Mutating a minibinder against the SET domain of an H3 lysine-36 methyltransferase

The target was the SET domain of the H3 lysine-36 specific histone-lysine N-methyltransferase from Mycosarcoma maydis.

Target sequence: VDVDIVQTEKKGFGLRACQDIPKETFIYEYVGEVMNQTTFLQRMQQYRIEGIRHFYFMMLQPNEYLDATKKGGKGRFINHSCNPNCAVSKWQVGKHLRMGIFAKRNIQKGEELTFNYN

Starting binder sequence: MRFSPDMTPEEKARVRDEELMRRFLRMLEDGEGTEEEIEELLRQLEEVGIPADLLRNLAFSAKAAAENSRKAEVAERLFERLSRLLRRRRQ

All structures and outcomes here come from computed predictions, not from measurements.

The first variant carried S61->A and K63->I in the binder's third helix and was predicted to bind worse than the start, which remained the working design. Alanine still rested against target M58 and M59, but without a hydroxyl it lost serine's hydrogen bond to the M59 backbone. Isoleucine gave up a marginal contact with target N118, and binder E29 lost its hydrogen bonds to target Q37 and Y65. The missing polar bonds were a plausible cause.

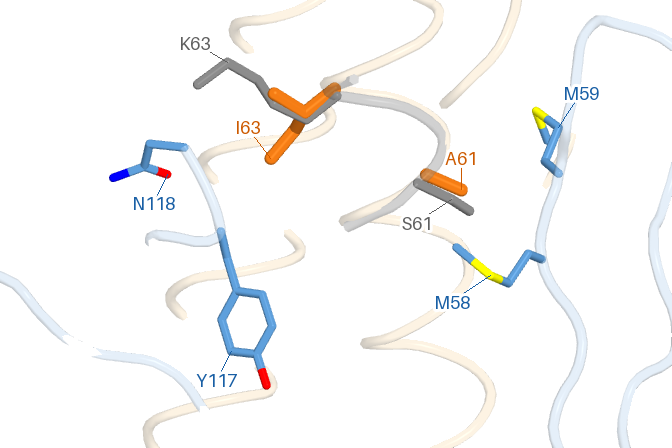
S61->A and K63->I near target M58, M59, Y117 and N118, with old side chains gray, new ones orange and target residues blue. In every panel, a dashed line is a polar contact in that particular model; only those that persist from model to model count as bonds in the text.

With L25->N and N57->R, predicted binding was far weaker. The variant could not be placed reliably, leaving only the old contacts as evidence. Binder L25, in the first helix, had nestled against target Q37, F40 and Y65, while binder N57, in the third, only grazed target F55 and F57. A polar amide probably suited that largely aromatic patch poorly, though the arginine may also have hurt.

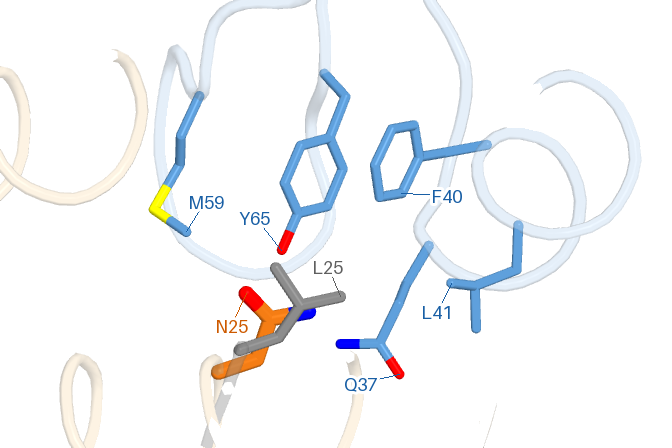
L25->N overlaid on the earlier pose, beside target Q37, F40 and Y65.

The conservative pair L25->I and V48->L was predicted to bind worse. Isoleucine kept the same target neighbours, although its branch near the backbone gives it a different shape. In the second helix, the backbone of binder V48 had formed a hydrogen bond with target R48, which the leucine variant scarcely reached. Either change could have been responsible.

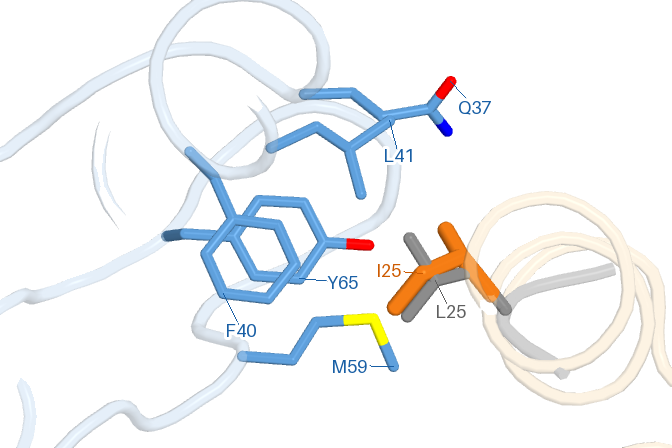
L25->I among target Q37, F40, L41 and Y65.

Combining L54->N and F60->W in the third helix left predicted binding about the same, and neither was kept. Binder L54 had lain against target F40, M44, F55 and F57, whereas asparagine retained only F55. Tryptophan preserved phenylalanine's contacts with target V88, F115 and Y117 and extended to Y30 and M58. A gain at one position may have offset a loss at the other.

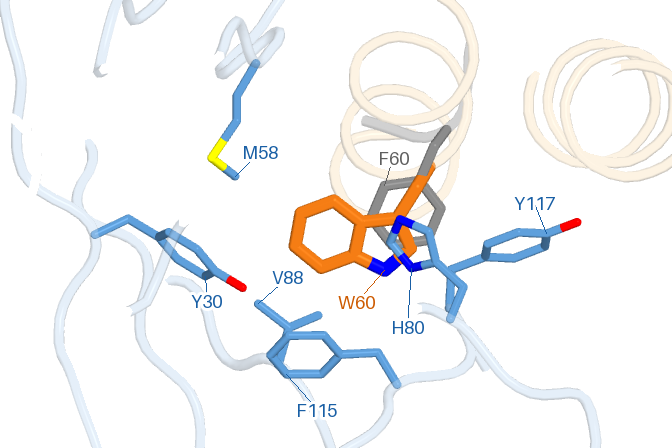
F60->W with target Y30, M58, V88, F115 and Y117.

A variant with E29->Y and I50->T was predicted to bind far worse, and no dependable model of its complex emerged. Binder E29, in the first helix, had made hydrogen bonds to target Q37, Y65 and the backbone of N63, a network that tyrosine could hardly reproduce. The binder's loop residue I50 had only brushed target M44 and R48, but its mutation could not be ruled out as a cause.

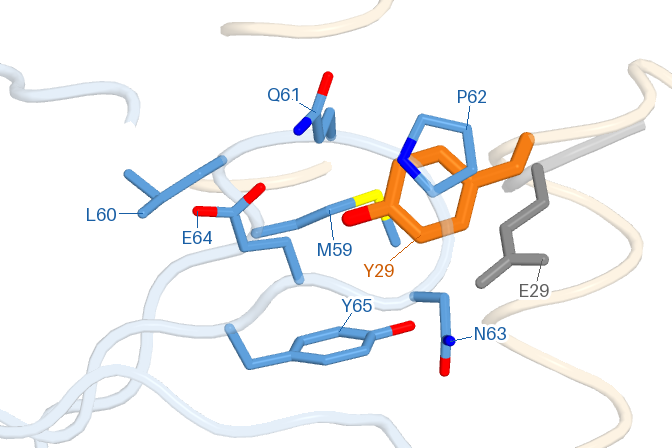
E29->Y overlaid on the earlier pose, near target P62, N63 and Y65.

E29->M with L58->R also made predicted binding far weaker, leaving the binder's placement uncertain. Methionine lacked glutamate's hydrogen-bonding carboxylate. Binder L58, in the third helix, had sat among target F40, F57, M58 and Y65, a hydrophobic setting where a charged arginine would probably be costly.

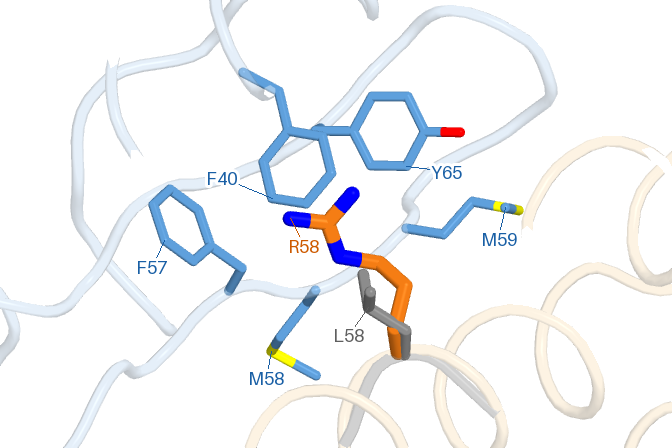
L58->R overlaid on the earlier pose, among target F40, F57, M58 and Y65.

Next came D17->T and K63->Y, which together were predicted to bind far worse. No trustworthy pose was found. Threonine could not replace the salt bridge from D17, in the binder's first helix, to target R48. Binder K63 had been only at the fringe of target N118, so its contacts said little about tyrosine's effect.

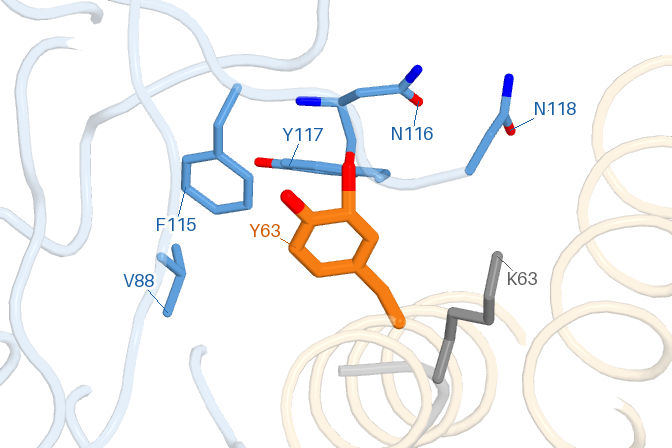
K63->Y near target F115, Y117 and N118.

Predicted binding was weaker with D17->N and S61->L. The neutral asparagine lost the salt bridge to target R48, and leucine lost the hydrogen bond to target M59, lying against F40, F57 and M58 instead. The whole binder shifted, drawing its M21 away from target F40 and M44. The lost charge, the added bulk or both may have moved it.

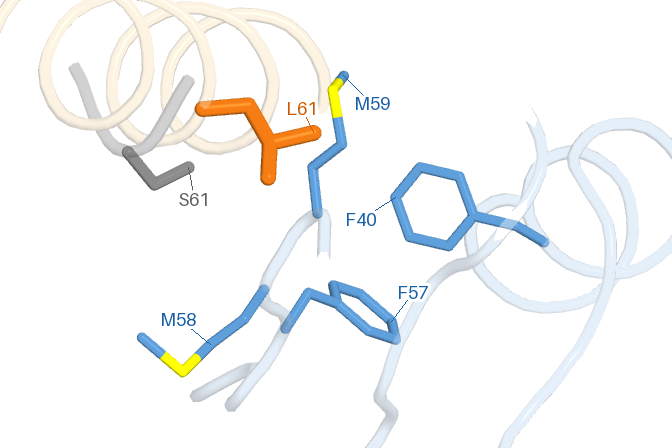
S61->L near target F40, F57, M58 and M59, with the old binder overlaid on the new pose.

The variant carrying R22->Y and N57->Q was predicted to bind far worse and had no clear position on the target. Binder R22, in the first helix, had formed a hydrogen bond with target Q37 and leaned on L41, and a rigid ring may have been unable to do both. The faint contacts of binder N57 offered no explanation, though both substitutions tried there accompanied large predicted losses.

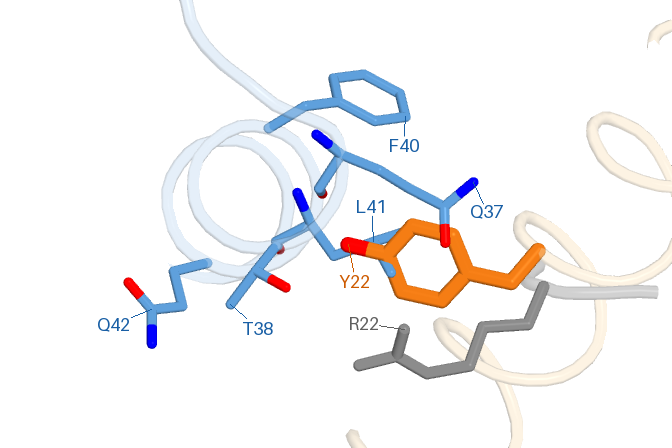
R22->Y overlaid on the earlier pose, beside target Q37 and L41.

E18->N in the first helix and E67->K in a loop left predicted binding essentially unchanged. Asparagine turned a glancing contact with target Q45 into a hydrogen bond, while lysine found no lasting partner and binder F79 slipped off target Y117. The new bond brought no net benefit in this pairing, and the starting sequence remained the working design.

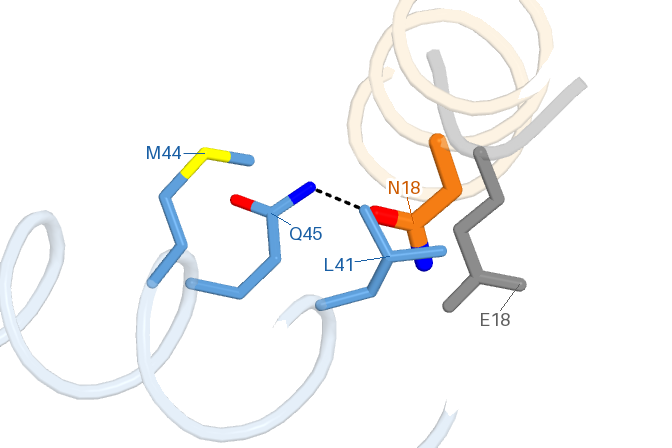
E18->N beside target L41, M44 and Q45.

With R22->L and E29->Y, the design was predicted to bind worse. Leucine lay against target Q37 and L41 but could offer no side-chain hydrogen bond. Tyrosine kept only the contact with target P62, losing the bonds to Q37, Y65 and N63. This suggested that nonpolar contact was a poor substitute along this polar edge.

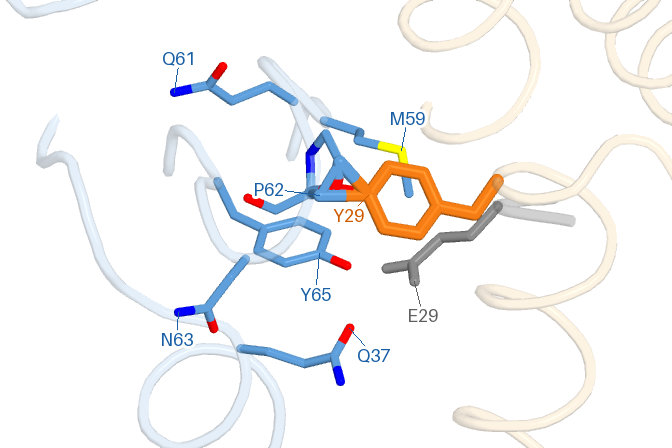
E29->Y near target Q37, P62, N63 and Y65.

The pair A65->M and K71->R was predicted to bind better, and this variant became the working design. In the third helix, binder A65 had hardly reached the target, whereas the longer methionine settled against target L60, K90 and M99. In the fourth helix, arginine met target P62 where lysine had had no consistent partner. Binder N57 also gained contact with target M58. Covering unused surface probably helped, though the two mutations' shares could not be separated.

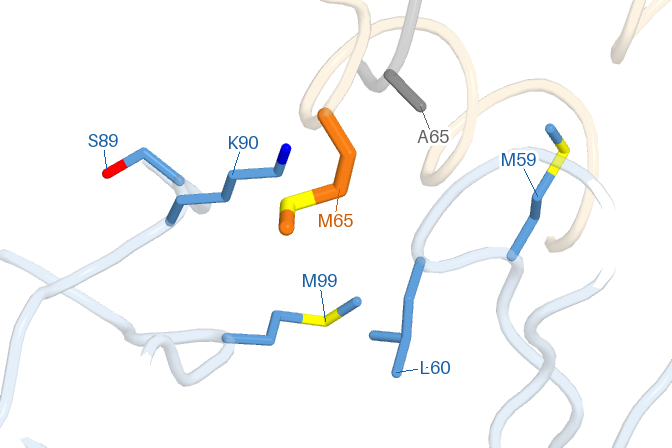
A65->M with target L60, K90 and M99.

Adding E67->H and S83->T made little difference to predicted binding, and both were dropped. In the new working design, binder E67 formed a salt bridge with target K90, which histidine lost. Threonine, in the fourth helix, gave up a faint contact with target Y117, while binder K63 gained a hydrogen bond to the backbone of target N118. This salt bridge appeared dispensable.

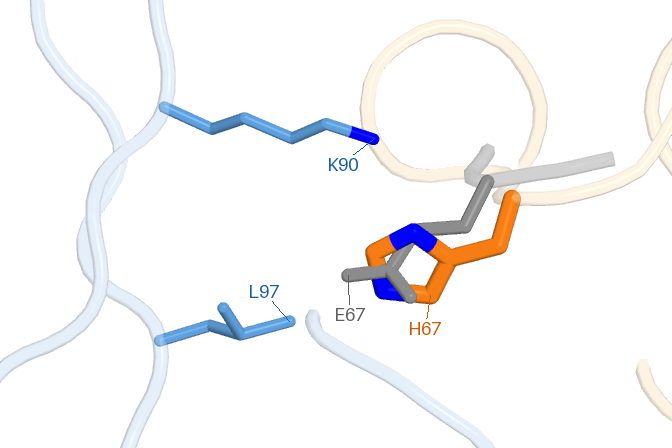
E67->H beside target K90 and L97.

E18->A with S61->G gave weaker predicted binding. Binder position 18 stayed peripheral, but glycine lost serine's close fit against target M58 and its hydrogen bond to M59. Glycine also tends to destabilize helices, which may have contributed. A new backbone hydrogen bond between binder A62 and target M59 did not make up the difference.

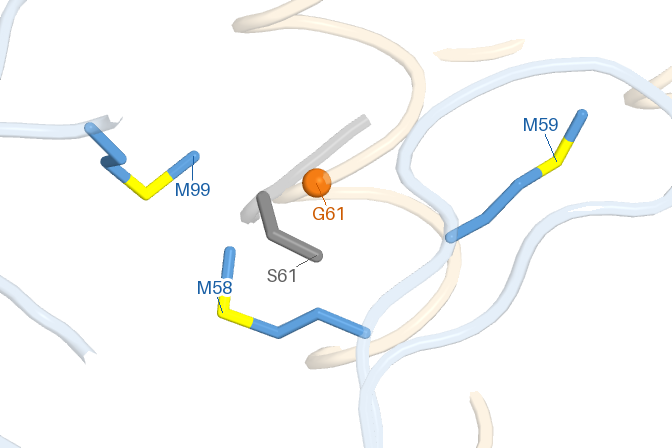
S61->G beside target M58, M59 and M99.

Predicted binding held roughly level with F79->H and R87->E in the fourth helix, so the working design stood. Histidine stayed against target Y117, as phenylalanine had, and added a hydrogen bond to its backbone and a contact with N118. Binder position 87 had no regular target partner in either form. The contacts did not explain why the additions brought no gain.

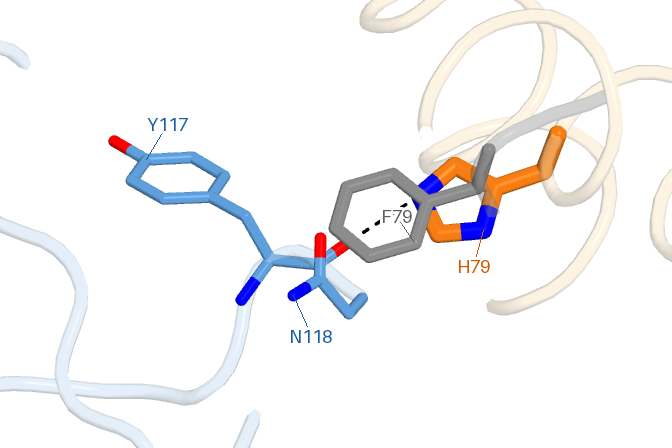
F79->H beside target Y117 and N118.

The variant with S61->F and E67->T was predicted to bind about as well as the working design and was not adopted. Threonine lost the salt bridge to target K90. Phenylalanine lost the hydrogen bond to target M59 but spread across Y30, M58 and M99. Serine's bond was therefore not indispensable, perhaps because an aromatic ring could compensate in this hydrophobic region.

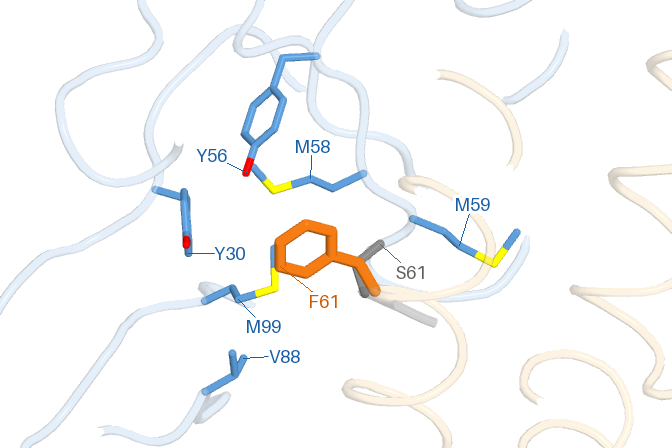
S61->F among target Y30, M58, M59 and M99.

With F60->W and E76->R, predicted binding was stronger, and both mutations entered the working design. Binder F60 had rested on target V88 and F115, while the broader tryptophan spanned Y30, M58, M99, F115 and Y117. Binder N57 traded contact with target M58 for Y56 and formed a hydrogen bond to the backbone of target F57. The new arginine, in the fourth helix, lost glutamate's slight contact with target Y117, making tryptophan the likelier contributor, although it was not tested alone.

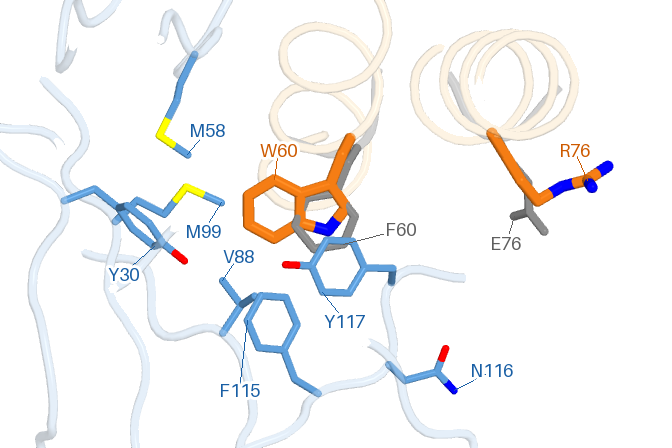
F60->W and E76->R with target Y30, M58, M99, F115 and Y117.

Bringing L25->I and F79->H together gave a variant predicted to bind worse. Isoleucine lost leucine's contact with target Y65, and histidine traded packing against target Y117 for a bond to its backbone and contact with N118. Binder N57 also let go of target Y56 and F57. Both variants containing I25 had fared worse, hinting that leucine's shape mattered.

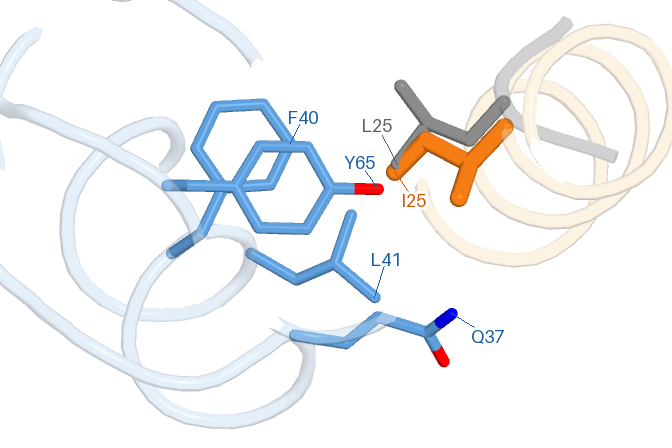
L25->I beside target Q37, F40, L41 and Y65.

E18->H combined with the reversal W60->F made predicted binding weaker. Histidine moved into closer contact with target L41, but phenylalanine held only target F115 and Y117, giving up Y30, M58 and M99. Because binder R76 was still present, this supported the case for tryptophan, though a cost from histidine remained possible.

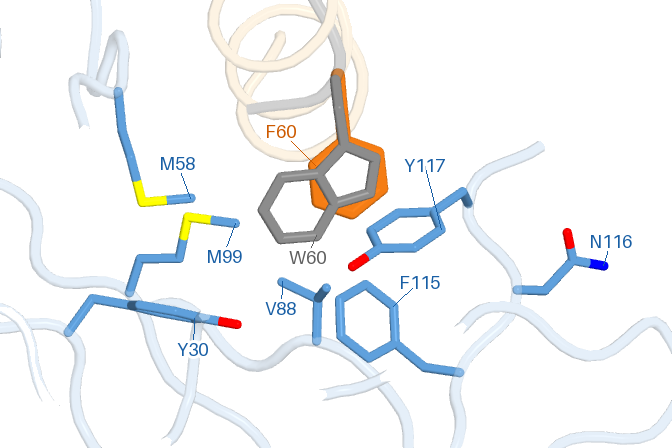
W60->F with target Y30, M58, M99, F115 and Y117.

The best design overall carried F60->W, A65->M, K71->R and E76->R. It was predicted to bind far better than the start, and its interface was modelled with confidence.

Final binder sequence: MRFSPDMTPEEKARVRDEELMRRFLRMLEDGEGTEEEIEELLRQLEEVGIPADLLRNLAWSAKAMAENSRRAEVARRLFERLSRLLRRRRQ

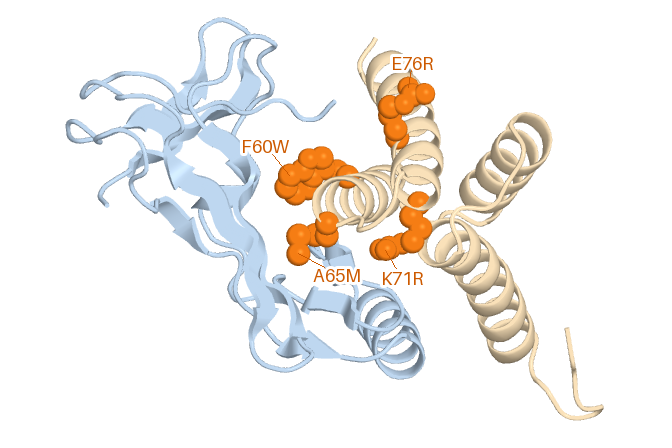
The final complex, with the target pale blue, the binder pale orange and side chains that differ from the start as orange spheres.

For this target, the predictions favored a hydrophobic core of binder M21, L25, L54 and L58 over target F40, M44, F57 and Y65. Around it they favored specific polar partners: an acidic binder D17 facing target R48, and binder E29 accepting hydrogen bonds from target Q37, Y65 and the N63 backbone. The gains came in variants that kept these residues and extended the third helix's reach, with a broad aromatic at binder position 60 against target Y30, M58, F115 and Y117, and a long, flexible nonpolar side chain at 65 against target L60, K90 and M99. Binder R71 added contact with target P62.

Because mutations came in pairs, the preferences at single positions remain inferences. The predictions disfavored variants with polar or charged residues at binder positions 25 and 58, isoleucine at 25, loss of the acids at 17 and 29, or replacement of R22 or N57. At binder position 61 they favored serine or phenylalanine over alanine, glycine or leucine, while position 67 tolerated several kinds of side chain.